# Redesigning an antibody Fv against a DUF1450 protein

The target is a DUF1450 domain-containing protein from Effusibacillus: MVIEICETNETRMWIPDIRAMLPDAEIVVYSCLDHCNACYLTFFTYVDGELLEAYTPQHLLQKLKHIADSTPP

The starting Fv, with its heavy chain (HC) and light chain (LC) each numbered sequentially: VH: QVQLVESGPEMRKPGESLKISCKTSGYTSTNYIIAWVRQLPGKGLQWMGIILSSDGEPRYHPSVQGHVTMSTDSSLTTAYLQWSSLKASDTGIYYCARLPTERGSPGYFKSWGQGTLVTVSS VL: DIQLTQSPDSLAVSLGERATINCKSSQSLFNPLSKKNLFAWYQHKSGQPPKLLFFWATKRASGVSDRFSGSGSGTDFTLTIDNLQAEDVALYYCQHFGIGTLNFGQGTKLEIK

Modelled complex:
């Protein structure tokens, strides 16, 4: 599982919580170079290339856990 | 070329239900946000809420929370705004707007529907 | 909660002259992570949908005349229309956007003097 987080999105402040919840996930921080307007409207990640978003960090973490629980090794 | 086509004008009495639609035409991304914005008589533009295409999760402005419901049907590329019980104060023009959220898009709400006139009177 | 106050509420300007519209925010709209102002300008003409003029306060949207300019940062923002044309008669709105929010100012009515 590869979790990509935009450096300008507020989700980056929750990386420690994501690492604790998903210790085997690879976390990559990237720059959108101002080409991602969603950076300002939601908390979001890309999980294996697919967009995952929420209005709160708690809801985003719940969605991440659901994906991890649904994708066996 | 993305176009948003809203449903036609509606006339209703207070207490009646109504569901209006906003359909995207043209080829677009599967990830987007729909915003609903209204203009009441003698008032400025007011956002009513936004909805995520990814899971259908709405977020309402407090002034309409509990009064309206927003939803999407991604198989039909359509967003909906719905009242279970209209008030005369709901008379106004209702716009939808679409923001693509794919990576690499410079995305802003450039695509807007033509507006739906809703008239609620006895 | 962030309040946007436009000034003036209405103005009349002669053809060919400059119109200036101001918007003041109750809090800074500058985002230190992105180094952008989370702020936009819209034009709204009767019978038409709203039209985006500027994003990030100063970035002109495509199809917007170079007679329009957006400036400002933090709490104070300005829309300027040079060489005013008849087609510029409209309502103008400032907007703050952020996580789960799209607040508009109260609007400014621009008329020909």
């Amino acid at each position: 599982m590869v979790i990509e987080i935009c450096e300008t999105n507020e989700t980056r402040m929750w990386i420690p919580d994501i690492r604790a919840m998903l210790p085997d996930a690879e976390i990559v921080v990237y720059s959108c170079l101002d080409h991602c307007n969603a950076c300002y409207l939601t908390f979001f990640t890309y999980v294996d290339g697919e967009l995952l978003e929420a209005y709160t960090p708690q809801h985003l973490l719940q969605k991440l856990k659901h994906i991890a629980d649904s994708t066996p090794p | 070329q993305v176009q948003l086509v809203e449903s036609g004008p509606e006339m209703r009495k207070p207490g009646e239900s109504l569901k209006i639609s906003c359909k995207t035409s043209g080829y677009t991304s599967t990830n987007y946000i729909i915003a609903w914005v209204r203009q009441l008589p003698g008032k400025g533009l007011q956002w009513m809420g936004i909805i995520l295409s990814s899971d259908g999760e709405p977020r309402y402005h407090p002034s309409v929370q509990g009064h309206v419901t927003m939803s999407t049907d991604s198989s039909l590329t359509t967003a909906y705004l719905q009242w279970s019980s209209l008030k005369a104060s709901d008379t106004g023009i209702y716009y939808c707007a679409r923001l693509p959220t794919e990576r690499g898009s410079p995305g802003y709400f450039k695509s807007w529907g033509q507006g739906t006139l809703v008239t609620v009177s006895s | 909660d962030i309040q946007l106050t436009q000034s003036p509420d209405s103005l009349a300007v002669s053809l060919g002259e400059r119109a200036t519209i101001n918007c003041k925010s109750s809090q800074s709209l500058f985002n230190p992570l992105s180094k952008k102002n989370l702020f936009a300008w819209y034009q709204h003409k009767s019978g038409q949908p709203p039209k985006l003029l500027f994003f990030w306060a100063t970035k002109r949207a495509s199809g917007v005349s170079d007679r329009f300019s957006g400036s400002g940062s933090g709490t104070d923002f300005t829309l300027t229309i040079d060489n005013l044309q008849a087609e510029d008669v409209a309502l103008y709105y400032c907007q703050h956007f952020g996580i789960g929010t799209l607040n508009f100012g109260q609007g400014t009515k621009l008329e020909i003097k």

All structures and binding effects here come from computation, not measurement.

## LC F97->V

Following LC F97->V, the complex shows impaired predicted binding relative to the starting design, our current lead. In CDR-L3, the phenylalanine lies against both Y40 and L41 of a target loop. Valine keeps L41 but loses Y40, probably because it is too short to span the pair.

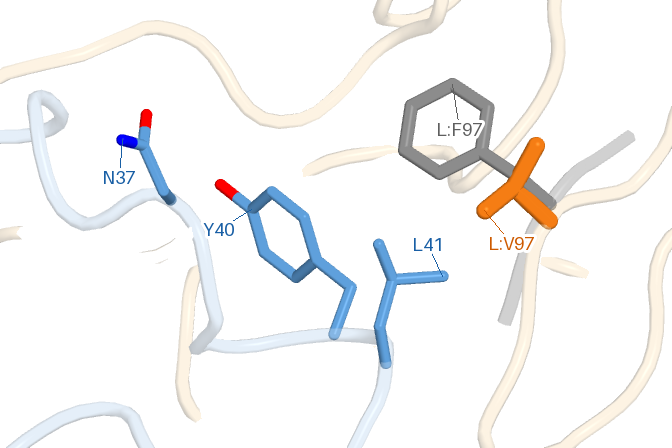
LC F97->V beside target N37, Y40 and L41, with the old side chain gray, the new one orange and the target's residues blue. Only one of the repeated predictions is pictured each time, with dashes for its possible hydrogen bonds; the text goes by what most predictions agree on, which may be fewer bonds.

## HC N31->R, HC R59->Q and LC L38->V

Combining HC N31->R, HC R59->Q and LC L38->V seems to hurt modelled binding badly. The original residues rest against target L51, Y55 and Y40, respectively. The variant cannot be placed reliably on the target, so we cannot tell which disturbance matters.

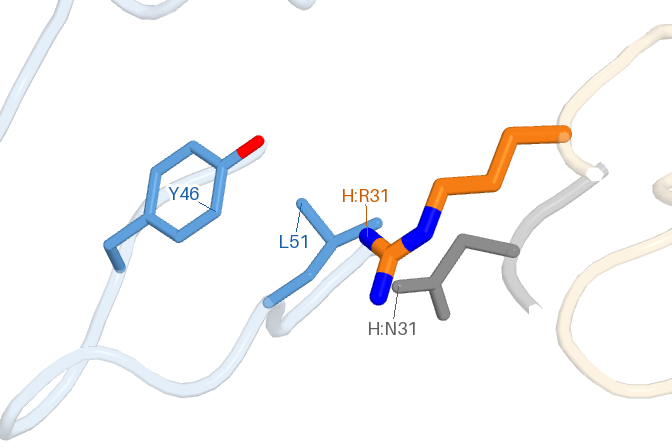
HC N31->R with target Y46 and L51.

## HC L52->V, HC G104->L and LC L33->T

Our model estimates that HC L52->V, HC G104->L and LC L33->T sharply diminish binding. HC L52 normally covers target E53 and Y55, LC L33 meets target T8 and E10, and HC G104 grazes target H35. Shortening the leucines could cost packing, and replacing glycine could strain CDR-H3, but the variant's position is too uncertain to say.

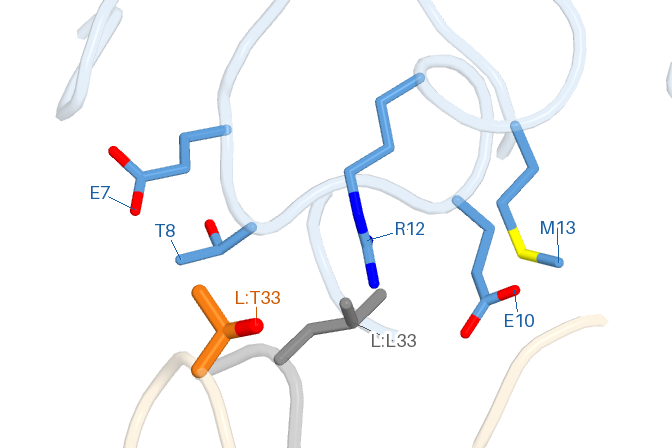
LC L33->T with target T8, E10 and their neighbors.

## LC L38->Y

The LC L38->Y variant is predicted to be a weaker binder than the current lead. This CDR-L1 leucine sits against target Y40. With tyrosine, no dependable binding geometry emerges; my guess is that the larger, polar-tipped ring fits the space poorly.

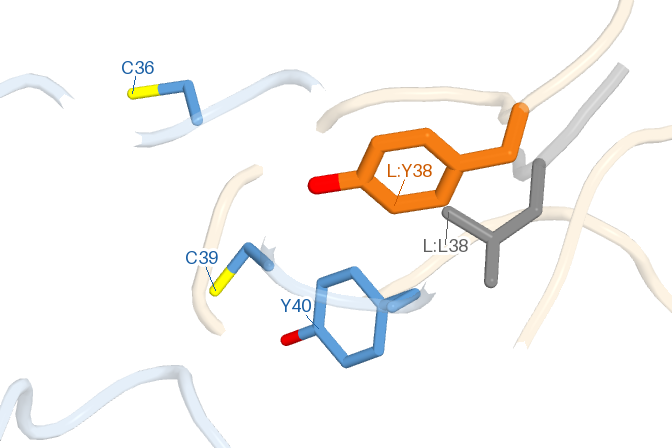
LC L38->Y with target C36, C39 and Y40.

## HC I50->V, HC T101->R and LC S34->A

Following HC I50->V, HC T101->R and LC S34->A, predicted binding improves, and this variant becomes the current lead. In CDR-H3, threonine contacts only target A38. Arginine keeps that, extends to target L51, hydrogen-bonds to T42 and forms a salt bridge with E53, which loses its hydrogen bond from HC S54.

HC V50 still meets target Y55, while LC A34 retains target Y40 and lets go of T8. The arginine is the likeliest source of the gain, though this variant does not isolate it.

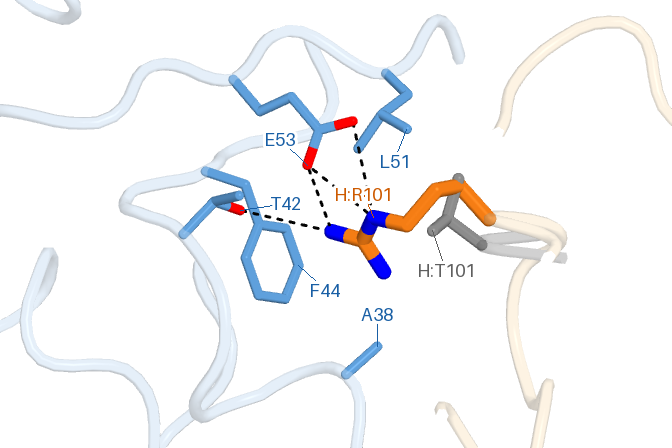
HC T101->R with target A38, T42, L51 and E53.

## HC I51->T, LC L33->S and LC G98->R

The combination of HC I51->T, LC L33->S and LC G98->R seems to hurt predicted binding. HC 51 stays marginal to target Y55, while LC S33 and LC R98 actually make closer contact with target T8 and Y40, respectively. However, LC A34 loses Y40, and HC G107 and LC F97 lose target N37. The new contacts may come at the expense of established ones.

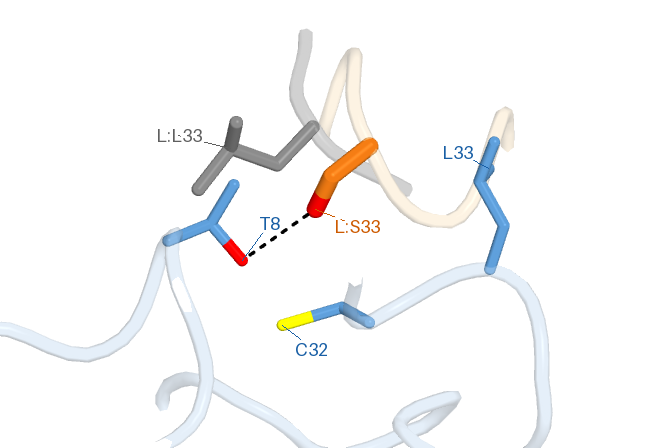
LC L33->S with target T8, C32 and L33, the old binder superposed on the new pose.

## HC I33->L, HC I51->L and LC L38->F

By our model's estimate, HC I33->L, HC I51->L and LC L38->F diminish binding. HC 33 loses its faint contact with target T42 and Y55, HC 51 remains peripheral, and LC F38 still meets target Y40. Elsewhere, hydrogen bonds from HC E57 to the target Y55 backbone and from LC W56 to target N37 disappear. This is another setback involving a ring at LC 38, although the HC changes could be responsible.

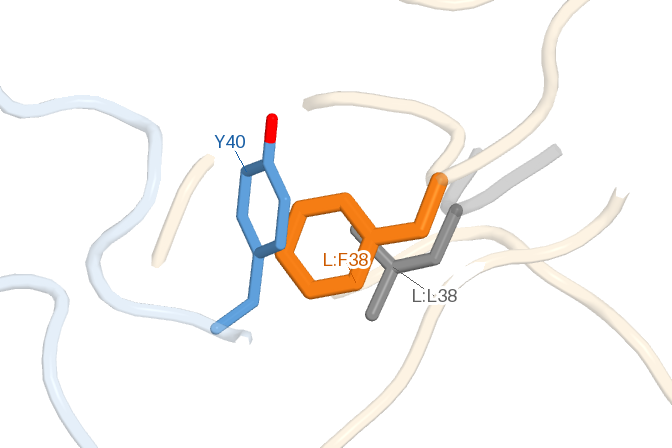
LC L38->F with target Y40.

## HC R101->L

The HC R101->L variant is expected to bind far more weakly than the current lead. Leucine keeps target A38 but gives up the L51 contact, the T42 hydrogen bond and the E53 salt bridge. HC E57 also loses its salt bridge to target K63. As this change stands alone, it is good evidence that the site needs arginine's reach and charged tip, beyond simple hydrophobic bulk.

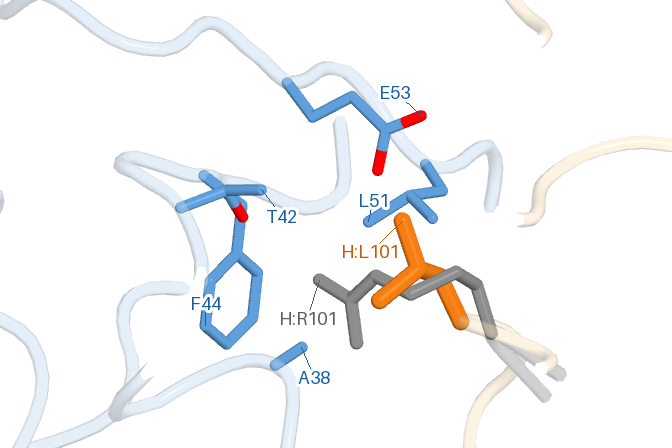
HC R101->L with target A38, T42, L51 and E53.

## HC I33->Y, HC R59->S and HC R103->F

After HC I33->Y, HC R59->S and HC R103->F, modelled binding is severely impaired, with no trustworthy placement on the target. Phenylalanine cannot reproduce the salt bridge between HC R103 and target E4, and serine is probably too short to replace HC R59 against target Y55. Tyrosine also adds bulk near target T42 and Y55. Any of these could contribute.

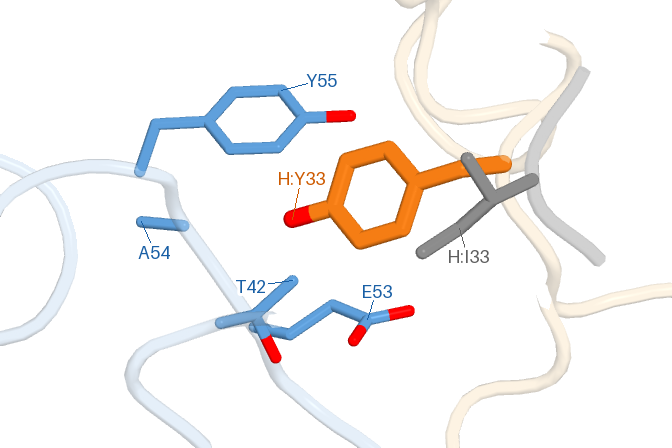
HC I33->Y with target T42, E53, A54 and Y55, the variant superposed on the earlier design's pose.

## LC G100->L

LC G100->L appears to hurt predicted binding. This CDR-L3 glycine makes a main-chain hydrogen bond with the backbone of target L41, whereas leucine holds no lasting contact. Glycine presumably permits a close approach or loop conformation that the larger residue cannot.

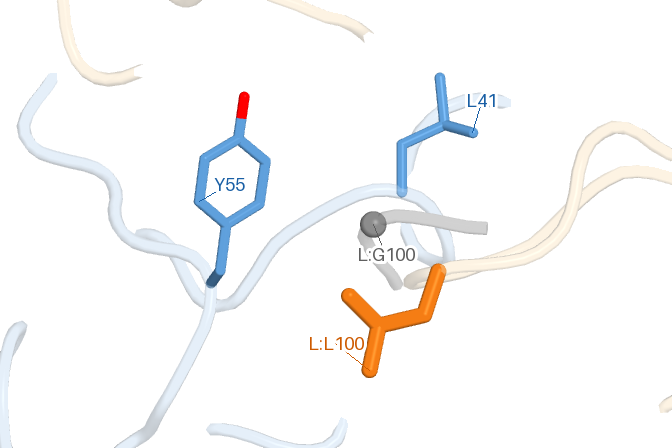
LC G100->L with target L41 and Y55.

## HC V50->M, HC P106->L and LC W56->T

Our model estimates that HC V50->M, HC P106->L and LC W56->T leave binding about the same, so the current lead stays. Methionine preserves the contact with target Y55. HC 106 trades a backbone hydrogen bond with target N37 for contact with H35, and LC 56 loses its hydrogen bond and most of its contact with N37. New hydrogen bonds from HC G107 and HC R101 to the backbones of target N37 and A38, respectively, may compensate.

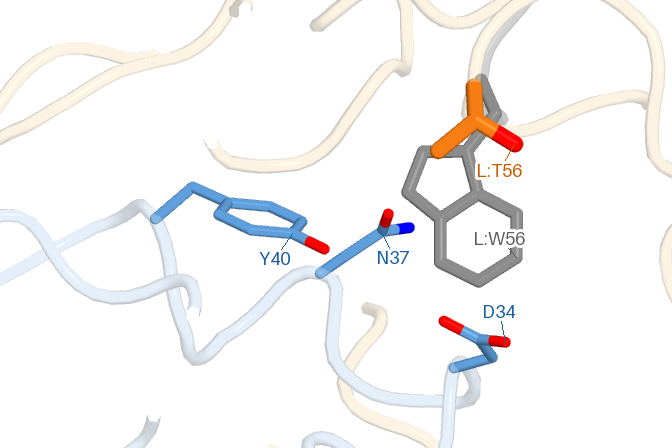
LC W56->T with target D34, N37 and Y40.

## HC I51->L, HC R101->Q and HC S105->N

The variant with HC I51->L, HC R101->Q and HC S105->N is a much weaker predicted binder than the current lead, and its docking is unresolved. HC I51 and HC S105 only skim the target, so I suspect the loss of arginine. Glutamine can hydrogen-bond, but it is shorter and has no charge to pair with target E53.

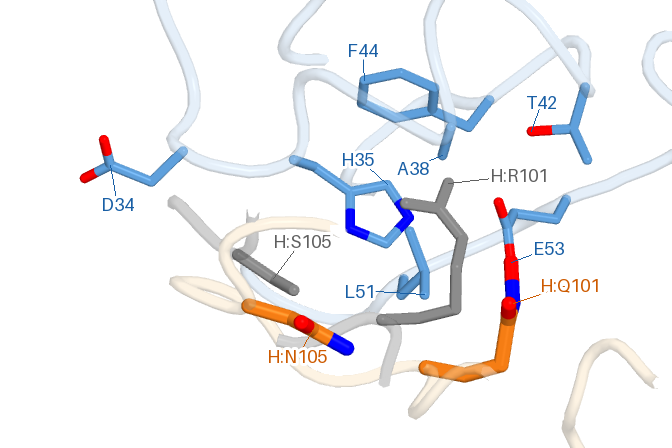
HC R101->Q and HC S105->N with target H35, A38, T42 and E53.

## HC R101->L, HC Y108->G and LC G98->K

Following HC R101->L, HC Y108->G and LC G98->K, computed binding falls steeply. Leucine lies against target N37, A38 and L41, but again lacks the polar links to T42 and E53. HC 108 loses its light touch on target N37, LC 98 stays marginal, and HC R103 disengages from target E4 and Y46. The leucine is very costly by itself, so this says little about its companions.

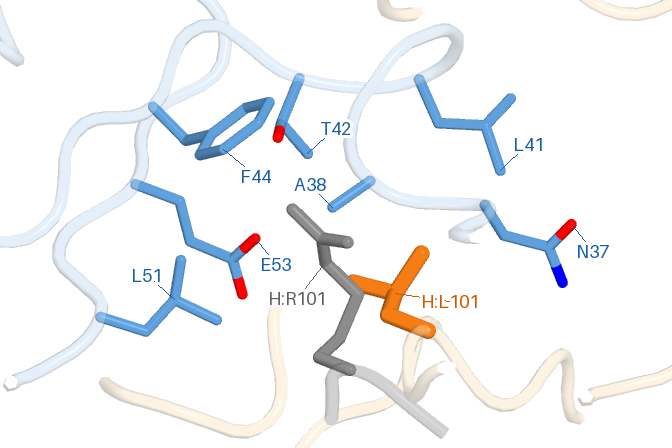
HC R101->L with target N37, A38, L41, T42 and E53.

## HC E102->G

HC E102->G seems to help predicted binding, and the variant becomes the current lead. The glutamate only brushes target Y46, and glycine just brushes Y46 and L51. The gains are next door: HC R101 adds a hydrogen bond to the target A38 backbone and contact with L41, and the HC R103 backbone regains a hydrogen bond to target Y46. Several contacts with target N37 are lost.

Glycine may let CDR-H3 seat its flanking arginines better. Removing a negative charge near an acidic target surface could also help.

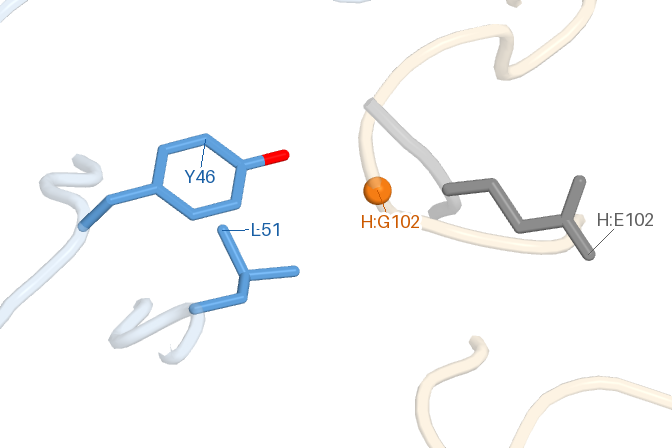
HC E102->G with target Y46 and L51.

## HC N31->D, LC L33->M and LC F97->T

Our model estimates that HC N31->D, LC L33->M and LC F97->T greatly diminish binding. Aspartate keeps target L51, and methionine adds target S31 to its T8 contact. Threonine loses target Y40, as valine does at this position, and LC W56 loses a hydrogen bond to that same tyrosine. A loosened hold on Y40 is a plausible cause, and the added negative charge may compound it.

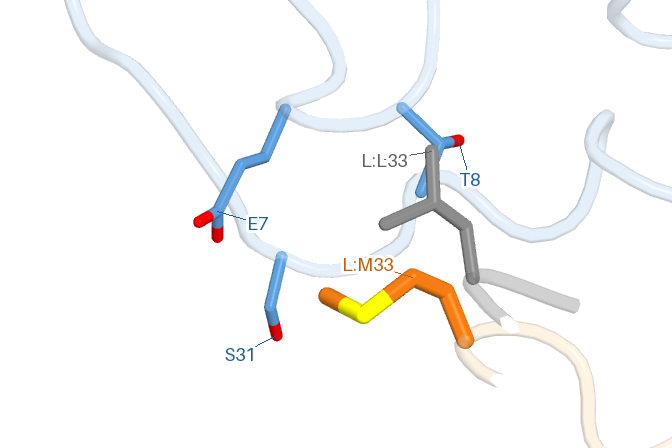
LC L33->M with target E7, T8 and S31, the old binder superposed on the new pose.

## HC N31->K, HC P58->A and HC L99->I

The variant with HC N31->K, HC P58->A and HC L99->I is a stronger predicted binder and replaces the current lead. In CDR-H1, lysine keeps asparagine's contact with target L51, adding a hydrogen bond to its backbone and a salt bridge to E50. HC A58 remains at the fringe of target Y55, and HC I99 preserves the contact with target L41.

Lysine offers the clearest explanation, and target E50 would also make aspartate a poor fit here. Still, lysine is never tested alone, and the variant containing arginine at this position fares badly, so charge may not be the whole story.

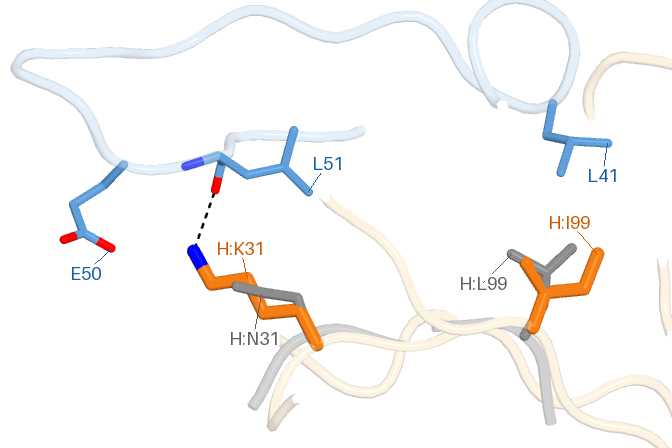
HC N31->K and HC L99->I with target L41, E50 and L51.

## HC I99->V

Following HC I99->V, the complex shows essentially unchanged predicted binding, and isoleucine stays. Valine, a carbon shorter, keeps only a glancing contact with target L41. Close packing at this particular spot apparently contributes little.

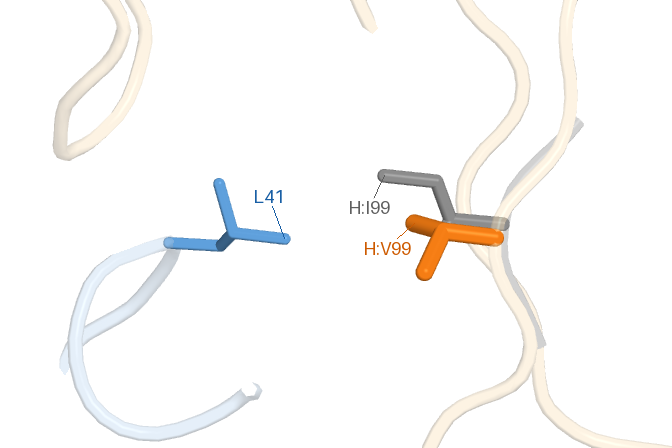
HC I99->V with target L41.

## HC S105->L

HC S105->L seems not to matter for modelled binding, so the current lead is retained. Serine lightly touches target N37 and A38, and leucine touches H35 just as lightly. The extra hydrophobic bulk probably finds nothing to bury itself against.

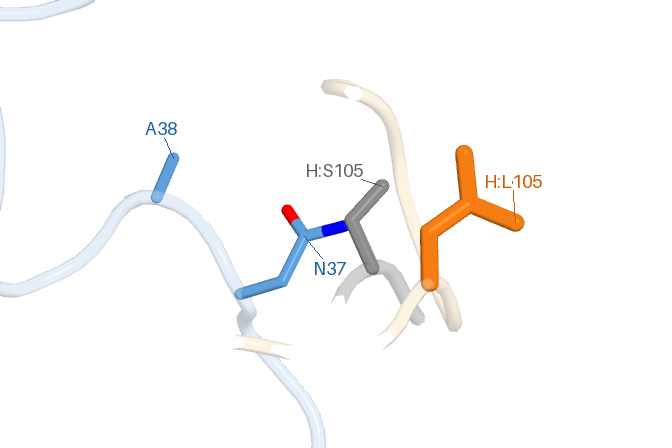
HC S105->L with target N37 and A38.

## The final design and what the target wants

The best design carries HC N31->K, HC I50->V, HC P58->A, HC L99->I, HC T101->R, HC E102->G and LC S34->A. It is predicted to bind far better than the starting Fv, with a confidently modelled interface.

Its sequence is: VH: QVQLVESGPEMRKPGESLKISCKTSGYTSTKYIIAWVRQLPGKGLQWMGVILSSDGEARYHPSVQGHVTMSTDSSLTTAYLQWSSLKASDTGIYYCARIPRGRGSPGYFKSWGQGTLVTVSS VL: DIQLTQSPDSLAVSLGERATINCKSSQSLFNPLAKKNLFAWYQHKSGQPPKLLFFWATKRASGVSDRFSGSGSGTDFTLTIDNLQAEDVALYYCQHFGIGTLNFGQGTKLEIK

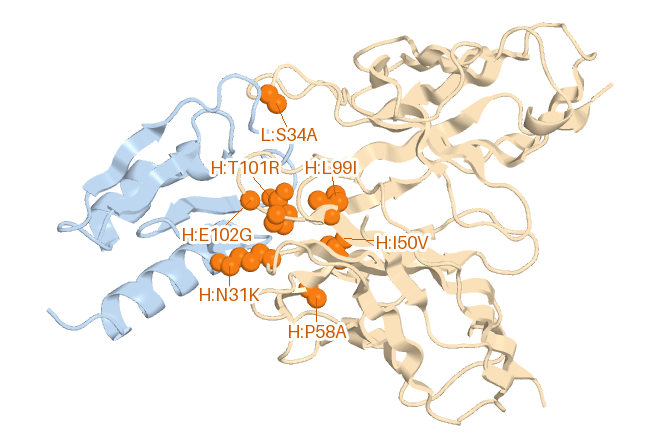
The final complex, with the target pale blue, the binder pale orange and side chains that differ from the start as orange spheres.

The predictions favor long, basic side chains facing the acidic residues on the target's strands. The best supported is HC R101, which pairs with target E53 and hydrogen-bonds to T42 and the A38 backbone. HC K31 pairs with target E50 and HC R103 with target E4, though neither is tested in isolation. Glycine is preferred over glutamate at HC 102, between the arginines. At the target's helical K63 the charges reverse, with HC D55 and HC E57 supplying the acids.

Around the target's Y40 and L41 loop, the predictions favor well-fitted hydrophobic residues: a ring at LC 97, leucine at LC 38, and room left by glycine at LC 100. LC I99, never varied, spans this loop and target Y55, which HC V50, HC L52, HC E57 and HC R59 also contact. HC 99 and HC 105 look more forgiving.

The changes to avoid, by these predictions, are removing the charge and reach of HC R101, shrinking LC F97, and adding bulk at LC 38 or LC 100.